# Reshaping a minibinder for a NifX-family protein

The target is a predicted Fe-Mo cluster-binding protein of the NifX family, from Eubacteriales.

Target sequence: MDDGFKIAVASSDGVVINKHFGKSRVFRIYSVDEDERVHFEEVRHVTPVCEGGEHDEDRLDQNLQELSDCRYLLVARIGSEAYLRAEHYGIESYELPGLIDESIDRLIKFIKIQNLFTKKG

Starting minibinder, 68 residues: QLSLAERRFMEKYERVLSKALKKFRKLVKKVKSGKATKKTIKELKEVFKMLIELVKIYEYIRPFFESQ

Co-folded model of the target and the binder:
């Protein structure tokens, strides 16, 4: 339900959302609580999808499974295949190559407005 | 020109904007019919705040589309 969720962010410096999904080696994980407070949780390390070498599709699934507890994924860029595959894991992806803090703030405000027009089931 | 992610965001944005505008039109109908109450005014203020925030969100994301 809406009692909290996680955001995965593709950032190499912890300041800017600066990495393409397929080239990212780390994802920074943030949680948003019921009061819309944002907390940094951890960094998760992955082997980039583009460096997998053999079955990029297998690496893609492995990396998305690592992020499957997150509802949102913020990246600088994401390809269509990765985007659609992330949707199967329940992850909504956004290309927001700006400051992490500001991009998360804008996302939360947008989600809040969406929720005002949607009854919770 | 737009990526899949950009197109999907704009689809979501347009849907939310459309719903906010629909609510605005319903409230205006109450004003025109003489049925506006304090609740109607409160809801109008809320819809205007939503519309302003939606404009600010678009303002934030627009440069990312143009720089790609």
């Amino acid at each position: 339900m809406d009692d909290g969720f996680k955001i995965a962010v593709a950032s190499s410096d912890g300041v800017v959302i600066n990495k393409h999904f397929g080239k990212s080696r780390v994802f920074r994980i943030y949680s948003v609580d019921e009061d819309e407070r944002v907390h940094f949780e951890e960094v998760r390390h992955v082997t980039p999808v583009c460096e997998g070498g053999e079955h990029d599709e297998d690496r893609l699934d492995q990396n998305l499974q690592e992020l499957s507890d997150c509802r949102y994924l913020l990246v600088a860029r994401i390809g269509s295949e990765a985007y659609l595959r992330a949707e199967h894991y329940g992850i909504e992806s956004y290309e927001l190559p700006g400051l992490i803090d500001e991009s998360i703030d804008r996302l939360i405000k947008f989600i809040k407005i969406q929720n005002l027009f949607t009854k919770k089931g | 020109q737009l990526s899949l992610a950009e197109r999907r965001f704009m689809e979501k944005y347009e849907r939310v904007l459309s719903k906010a505008l629909k609510k605005f039109r319903k409230l205006v109908k109450k004003v025109k019919s003489g049925k506006a109450t304090k609740k109607t005014i409160k809801e109008l203020k809320e819809v205007f705040k939503m519309l302003i925030e939606l404009v600010k969100i678009y303002e934030y994301i627009r440069p990312f589309f143009e720089s790609q």

The binder lays two helices across the target. The site includes a hydrophobic helix face (Phe110, Ile113, Phe117), the neighboring positive charges of Arg106 and Lys109, a strand and loop from Glu92 to Gly98, and a patch around Tyr83. Every residue numbered above 68 here belongs to the target, and all others to the binder.

All structures and outcomes come from computational prediction rather than measurement, so real binding may differ. Each variant is built on, and compared with, the current lead, meaning the best design so far.

## 1. Val16 to Thr

Val16, in the binder's first helix, rests against target Phe110 and Gln114. Replacing it with Thr gives what is predicted to be a far worse binder.

Thr keeps those neighbors and adds Ile113, but binder Glu53 loses its salt bridge to target Arg106. A hydroxyl among hydrophobic side chains may be costly in this setting, or the harm may lie in the shifts nearby. The starting design remains the lead.

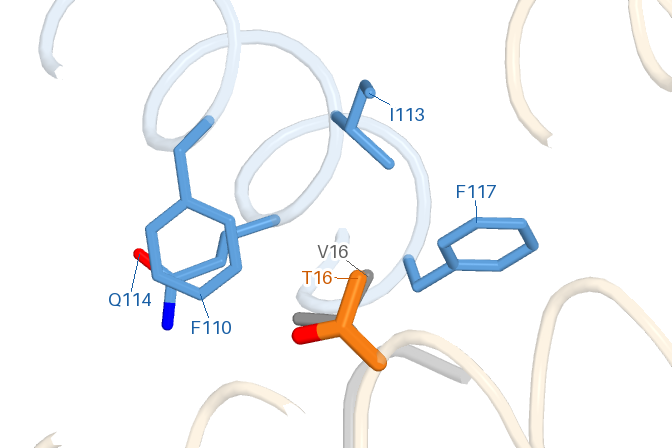
Val16 (gray) to Thr (orange), with target Phe110, Ile113, Gln114 and Phe117 in blue. Throughout, dashed lines are the polar contacts of just the one model drawn; the text goes by what most predictions agree on, which may be fewer bonds.

## 2. Leu54 to His

Leu54, in the second helix, nestles against target Phe110 and Ile113. If it becomes His, the design is expected to bind far worse.

The variant cannot be placed reliably on the target, so its contacts are unknown. A polar ring is probably a poor substitute for leucine on so hydrophobic a surface. Leu54 stays.

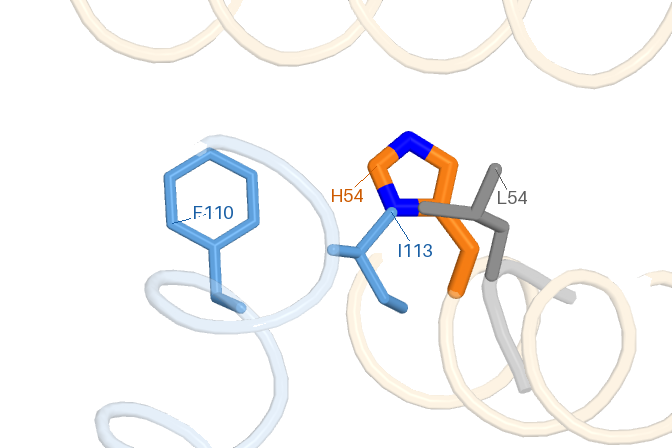
Leu54 to His, with target Phe110 and Ile113.

## 3. Glu53 to Tyr

Binder Glu53 forms salt bridges with target Arg106 and Lys109 and also touches Ile113. With the current lead as the baseline, Tyr here sharply lowers predicted affinity.

Tyr lies against Lys109 and Ile113 and hydrogen bonds to the Arg106 backbone. The salt bridges go, however, and binder Tyr13, Leu54 and Ile57 each lose some packing. The bulky ring may unsettle its surroundings, on top of removing a charge. It is not kept.

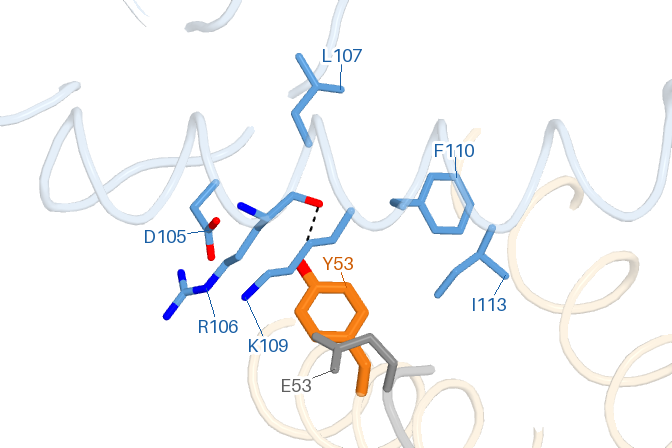
Glu53 to Tyr, with target residues including Arg106, Lys109 and Ile113.

## 4. Arg8 to Met, Val16 to Thr, Phe64 to Gly

Binder Arg8 pairs with target Glu87 and leans on Tyr83, Val16 meets Phe110 and Gln114, and Phe64 covers the loop from Leu96 to Gly98. With Met, Thr and Gly in their respective places, the modelled grip is looser than before.

Met8 keeps Tyr83 without the salt bridge, Thr16 adds Ile113, and Gly64 lets go of the loop. Binder Glu53 again parts from Arg106. Uncovering the loop plausibly hurts, but the effects cannot be separated, and all three replacements are dropped.

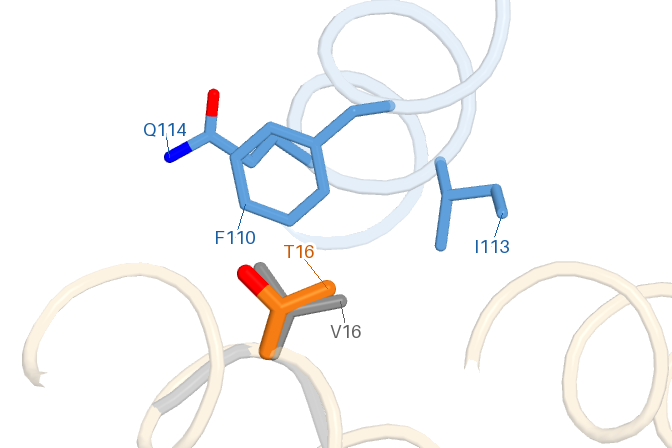
Val16 to Thr, with target Phe110, Ile113 and Gln114.

## 5. Ala5 to Met

The binder's small Ala5 fits against target Tyr83 and Glu95. Met in its place is predicted to make a much poorer binder.

Met reaches on to target Ile78, but binder Ser3 loses its hydrogen bond to Glu95, Leu4 leaves Ser80, and Phe64 leaves Gly98. The longer chain probably wedges the helix outward, so an added contact comes at its neighbors' expense. Ala5 stays.

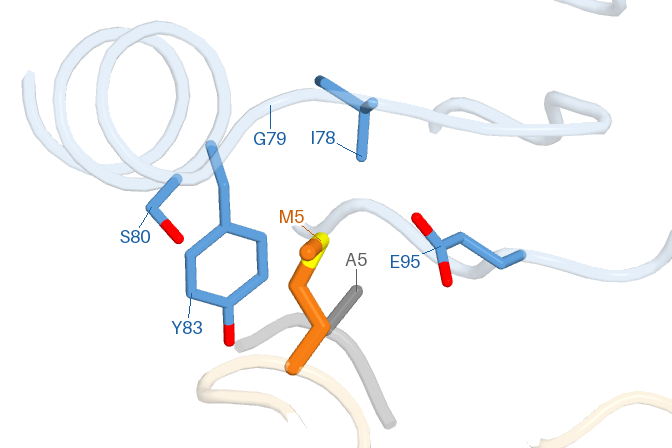
Ala5 to Met, with target residues including Ile78, Ser80, Tyr83 and Glu95.

## 6. Ala20 to Tyr

Ala20, further along the first helix, touches target Phe117. If it becomes Tyr, binding is expected to be far weaker.

No dependable arrangement of the complex emerges. The likely explanation is that Phe117 approaches closely enough to leave room for a methyl group but not a ring. Ala20 stays.

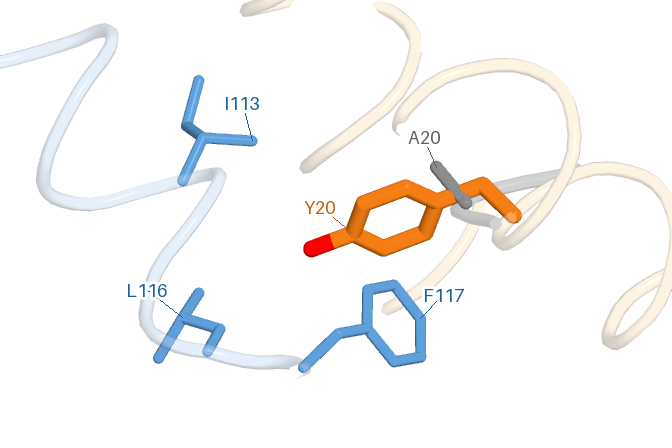
Ala20 to Tyr, with target Ile113, Leu116 and Phe117.

## 7. Leu4 to Phe

Leu4, at the start of the first helix, lies on target Ser80, Tyr83 and Leu84. Relative to the current lead, Phe here raises predicted affinity.

Its partners are the same, so the contacts alone do not explain the gain. A broad aromatic ring may simply cover this patch more fully. This variant becomes the current lead.

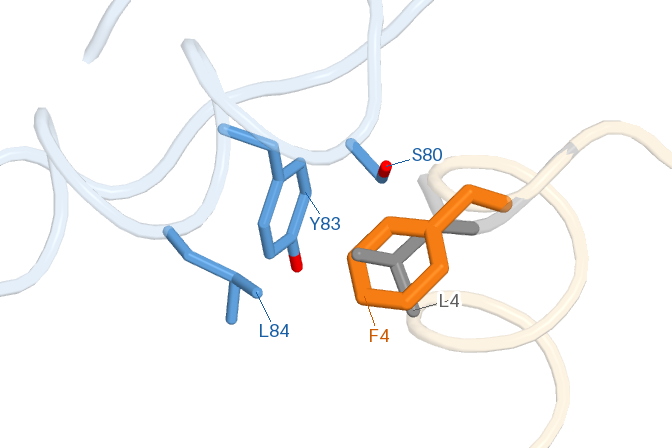
Leu4 to Phe, with target Ser80, Tyr83 and Leu84.

## 8. Ser3 to Thr

Ser3, in the binder's opening loop, hydrogen bonds to target Glu95. The Thr variant's computed grip is about as tight as before.

Thr preserves the bond and also touches target Arg77, while binder Val16 picks up Ile113. The shared hydroxyl seems to matter more than the extra methyl group. The lead keeps Ser3.

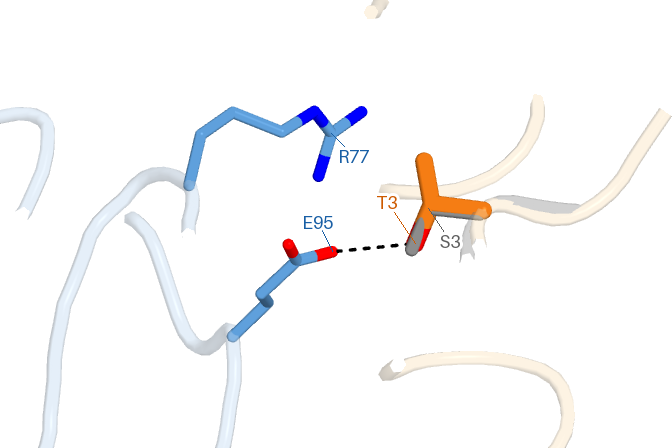
Ser3 to Thr, with target Arg77 and Glu95.

## 9. Glu6 to Gln, Met50 to Asn, Lys56 to Asp

Binder Glu6 sits near the like charge of target Glu95, Met50 contacts Ile113, Leu116 and Phe117, and Lys56 only grazes Arg106. Changing them to Gln, Asn and Asp, respectively, is predicted to give a better binder.

Gln6 brushes Glu95 without a charge, Asn50 retains just Phe117, and Asp56 forms a salt bridge with Arg106. Binder Val16, Lys19 and Lys23 gain contact with target Ile113, Thr118 and Phe117, in that order. Better charge matching is a plausible cause, though no single replacement can be credited. All three join Phe4 in the current lead.

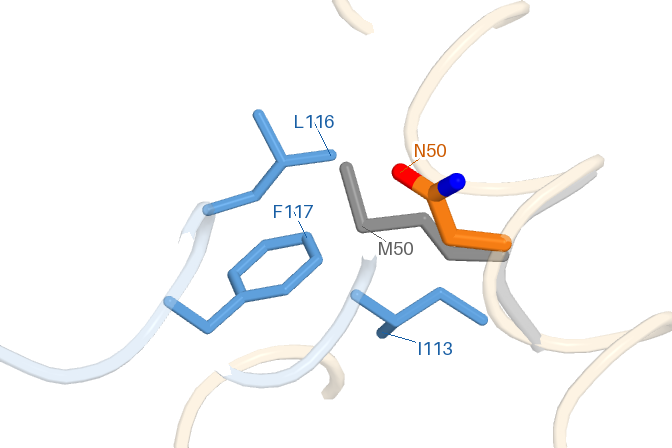
Met50 to Asn, with target Ile113, Leu116 and Phe117.

## 10. Glu53 to Gln

In this lead, Glu53 rests against target Lys109 without its original salt bridges. If it becomes Gln, the design is expected to bind about equally well.

Gln touches Ile113 instead. The charge appears dispensable here, perhaps because binder Asp56 now pairs with Arg106, and Gln adds little of the bulk that Tyr does. The lead is unchanged.

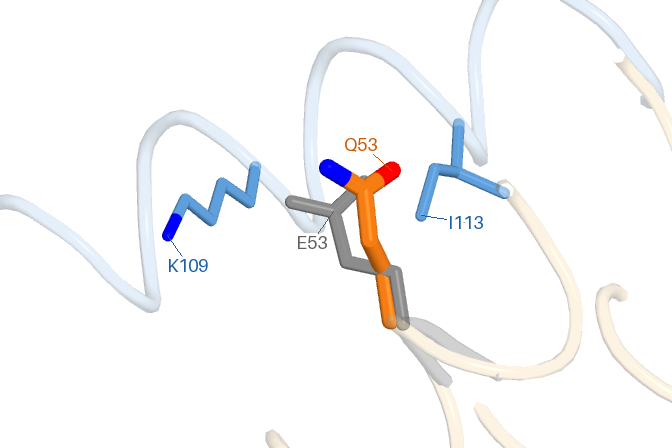
Glu53 to Gln, with target Lys109 and Ile113.

## 11. Val16 to Thr

Binder Val16 now contacts target Phe110, Ile113 and Gln114. On the current lead, Thr keeps predicted affinity near baseline.

Thr holds only Ile113. The same replacement is very damaging in variant 1, so its cost seems to depend on the rest of the interface, although the contacts do not show why. Val16 stays.

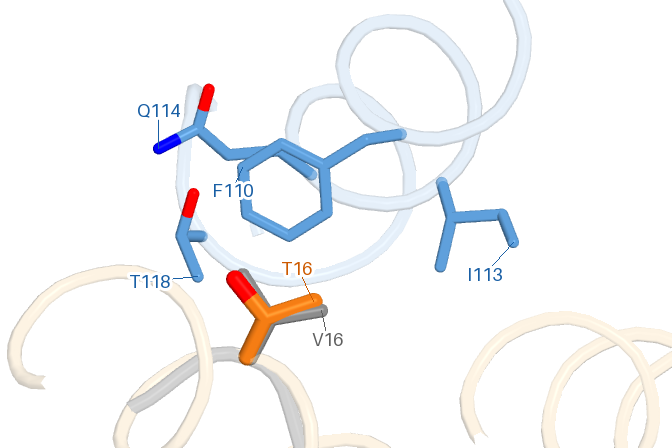
Val16 to Thr, with target Phe110, Ile113, Gln114 and Thr118.

## 12. Ser3 to Thr, Lys19 to Arg, Phe65 to Trp

Binder Ser3 bonds to target Glu95, Lys19 lies along Phe117 and Thr118, and Phe65 has no lasting target contact. With Thr, Arg and Trp at these positions, the modelled grip is essentially unchanged.

Thr3 adds Arg77, while Arg19 and Trp65 hydrogen bond to the backbones of Phe117 and Glu95, respectively. Binder Gln6 also bonds to Glu95, but Phe64 loses Leu96. Exposed hydrogen bonds compete with water, which may explain why they add so little. None of these replacements is kept.

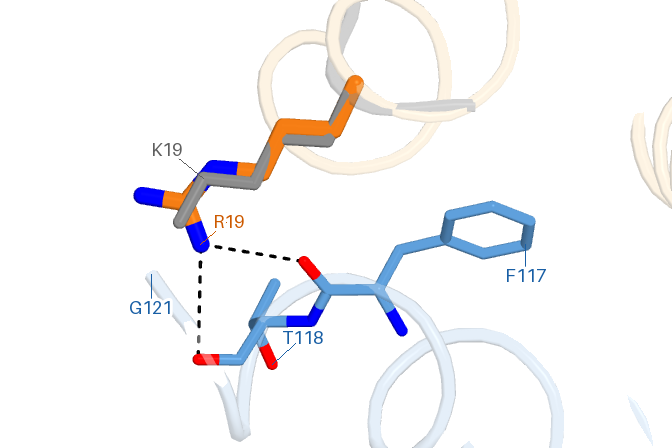
Lys19 to Arg, with target Phe117, Thr118 and Gly121.

## 13. Tyr13 to His, Val16 to Thr, Tyr58 to Met

Binder Tyr13 touches target Phe110, Val16 meets Phe110, Ile113 and Gln114, and Tyr58 has no regular target partner. Replacing them with His, Thr and Met is predicted to be a neutral change.

His13 keeps Phe110, Thr16 holds only Ile113, and Met58 stays clear of the target. Binder Gln68 loses its hydrogen bond to Arg77. A smaller ring seems adequate at position 13, at least in this combination. The lead stands.

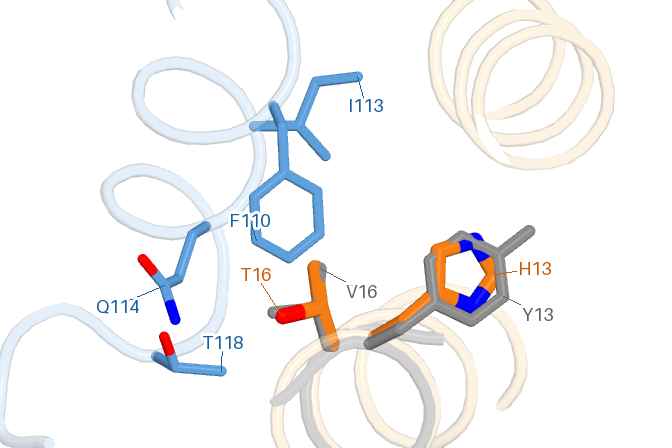
Val16 to Thr and Tyr13 to His, with target Phe110, Ile113, Gln114 and Thr118.

## 14. Leu17 to Met

Leu17, in the first helix, makes no consistent contact with the target. If it becomes Met, the design is expected to bind about as well.

Met does not engage the target either, and one hydrophobic chain presumably stands in for the other. Leu17 stays.

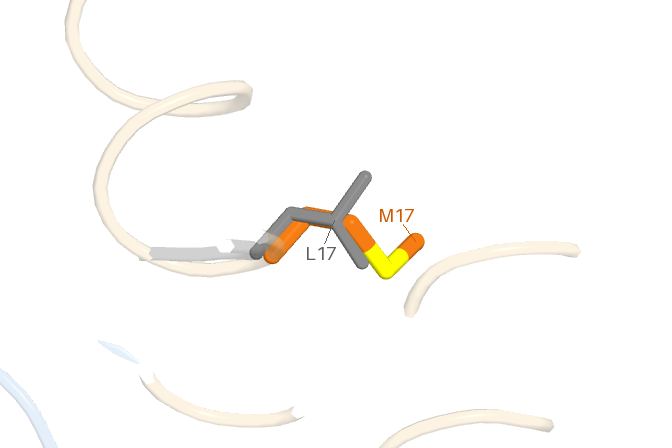
Leu17 to Met, with no target residue near enough to draw.

## 15. Val16 to Arg

Binder Val16 sits among target Phe110, Ile113 and Gln114. Compared with the current lead, Arg here lowers predicted affinity.

Arg finds no stable partner on the target, and the binder docks differently. A site that takes Val, and sometimes the similarly shaped Thr, probably cannot house a long, charged chain. The replacement is dropped.

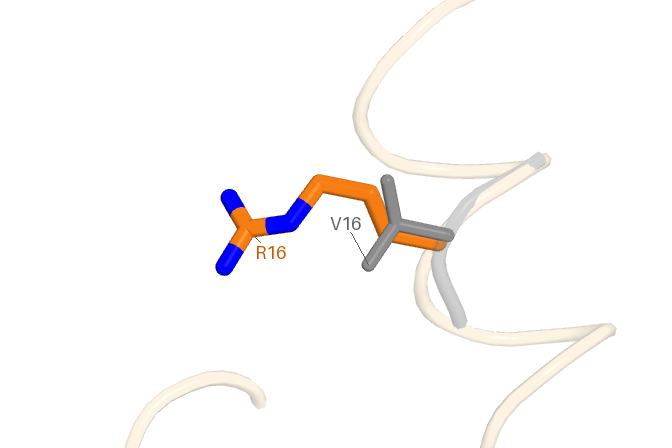
Val16 to Arg, with the old binder overlaid on the new pose and no target residue near enough to draw.

## 16. Ile57 to Val

Ile57, in the second helix, presses against target Lys109 and Phe110. The Val variant's computed grip is neither clearly tighter nor looser.

Val keeps Phe110 and trades Lys109 for Arg106, while binder Val47 loses touch with Phe117. A shorter branched chain apparently does the same job. The lead keeps Ile57.

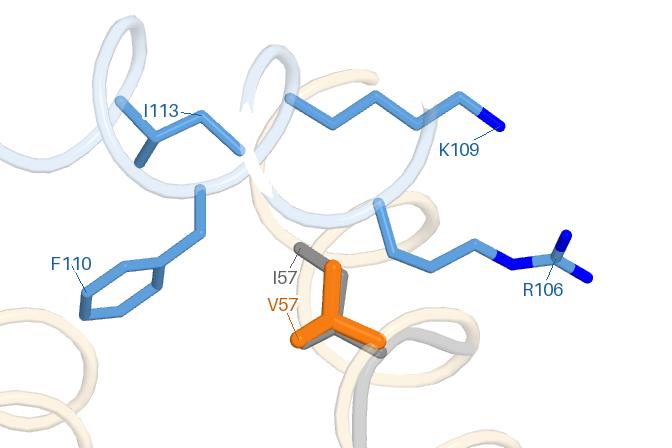
Ile57 to Val, with target Arg106, Lys109, Phe110 and Ile113.

## 17. Gln6 to Met, Phe9 to Arg, Phe64 to Tyr

Binder Gln6 skims target Glu95, Phe9 spans Tyr94 and Phe110, and Phe64 covers Leu96 to Gly98. Replacing them with Met, Arg and Tyr is predicted to give a far worse binder.

Met6 stays peripheral. Arg9 keeps Tyr94 and bonds to the Glu95 backbone but loses Phe110, and Tyr64 comes off the loop. Binder Tyr60 also loses Glu102 and its hydrogen bonds to Ser103. Disrupted aromatic packing is the likely cause, though the blame cannot be divided. The lead stands.

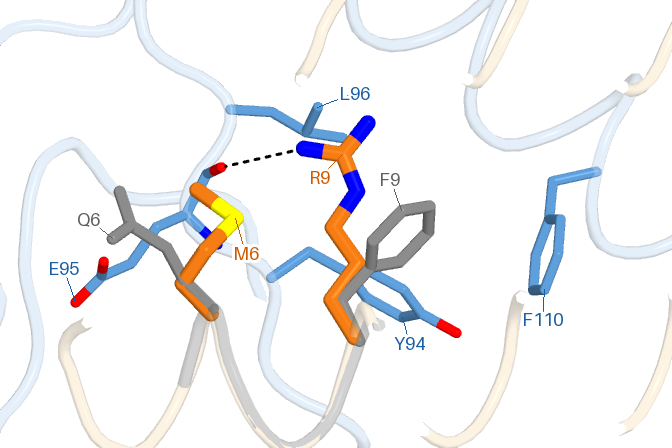
Phe9 to Arg and Gln6 to Met, with target Tyr94, Glu95, Leu96 and Phe110.

## 18. Arg8 to Lys

Binder Arg8 leans on target Tyr83 and forms a salt bridge with Glu87. If it becomes Lys, binding is expected to stay about the same.

Lys keeps Tyr83 but not the bridge, and binder Gln68 loses its hydrogen bond to Arg77. These polar links therefore seem to contribute little. Arg8 stays.

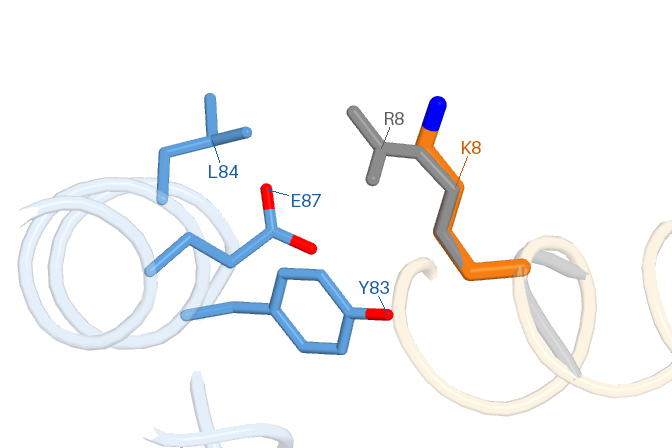
Arg8 to Lys, with target Tyr83, Leu84 and Glu87.

## 19. Tyr13 to Phe

Binder Tyr13 rests on target Phe110. Removing its hydroxyl with Phe leaves predicted affinity at about the level of the current lead.

Phe maintains the contact, as His does in variant 13, which suggests that the ring does the work. The lead is unchanged.

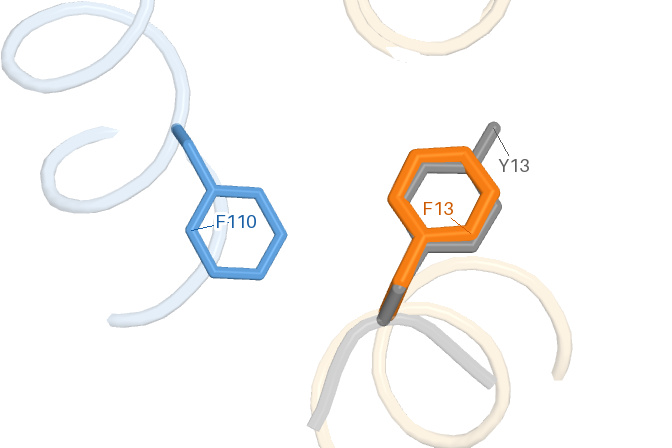
Tyr13 to Phe, with target Phe110.

## What the target wants from a binder

The best design overall is variant 9, which is predicted to bind better than the start and has a confidently modelled interface. It carries Leu4 to Phe, Glu6 to Gln, Met50 to Asn and Lys56 to Asp.

Final sequence: QLSFAQRRFMEKYERVLSKALKKFRKLVKKVKSGKATKKTIKELKEVFKNLIELVDIYEYIRPFFESQ

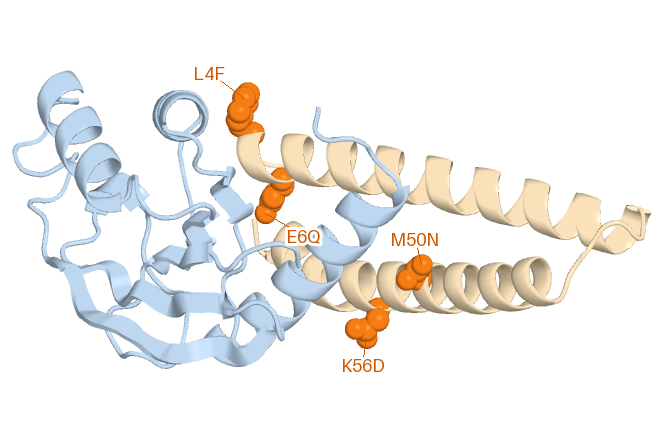
The final complex, with the target pale blue, the binder pale orange and the side chains that differ from the start as orange spheres.

The predictions favor a hydrophobic center, with binder Phe9, Tyr13, Val16, Leu54 and Ile57 gathered around target Phe110 and Ile113. Position 13 accepts other rings and position 57 accepts Val, while compact, nonpolar Val is the safest choice at 16. Aromatic side chains also hold the flanks: Phe4 on the Tyr83 patch, Tyr60 at Ser103, and Phe64 over the Leu96 loop. Of these, only Phe4 has its benefit isolated by a single replacement.

Around the rim, the predictions favor neutral Gln6 beside target Glu95 and acidic Asp56 facing Arg106, tested only as a set with Asn50. Conservative replacements at positions 3, 8 and 53 make little difference.

They disfavor bulk in place of Ala5, Ala20 or Glu53, a polar ring at 54 and a long, charged chain at 16. Combinations that remove Phe9 or Phe64 also fare poorly. Extra contacts alone do not ensure better predicted binding, especially when the new side chain displaces its neighbors.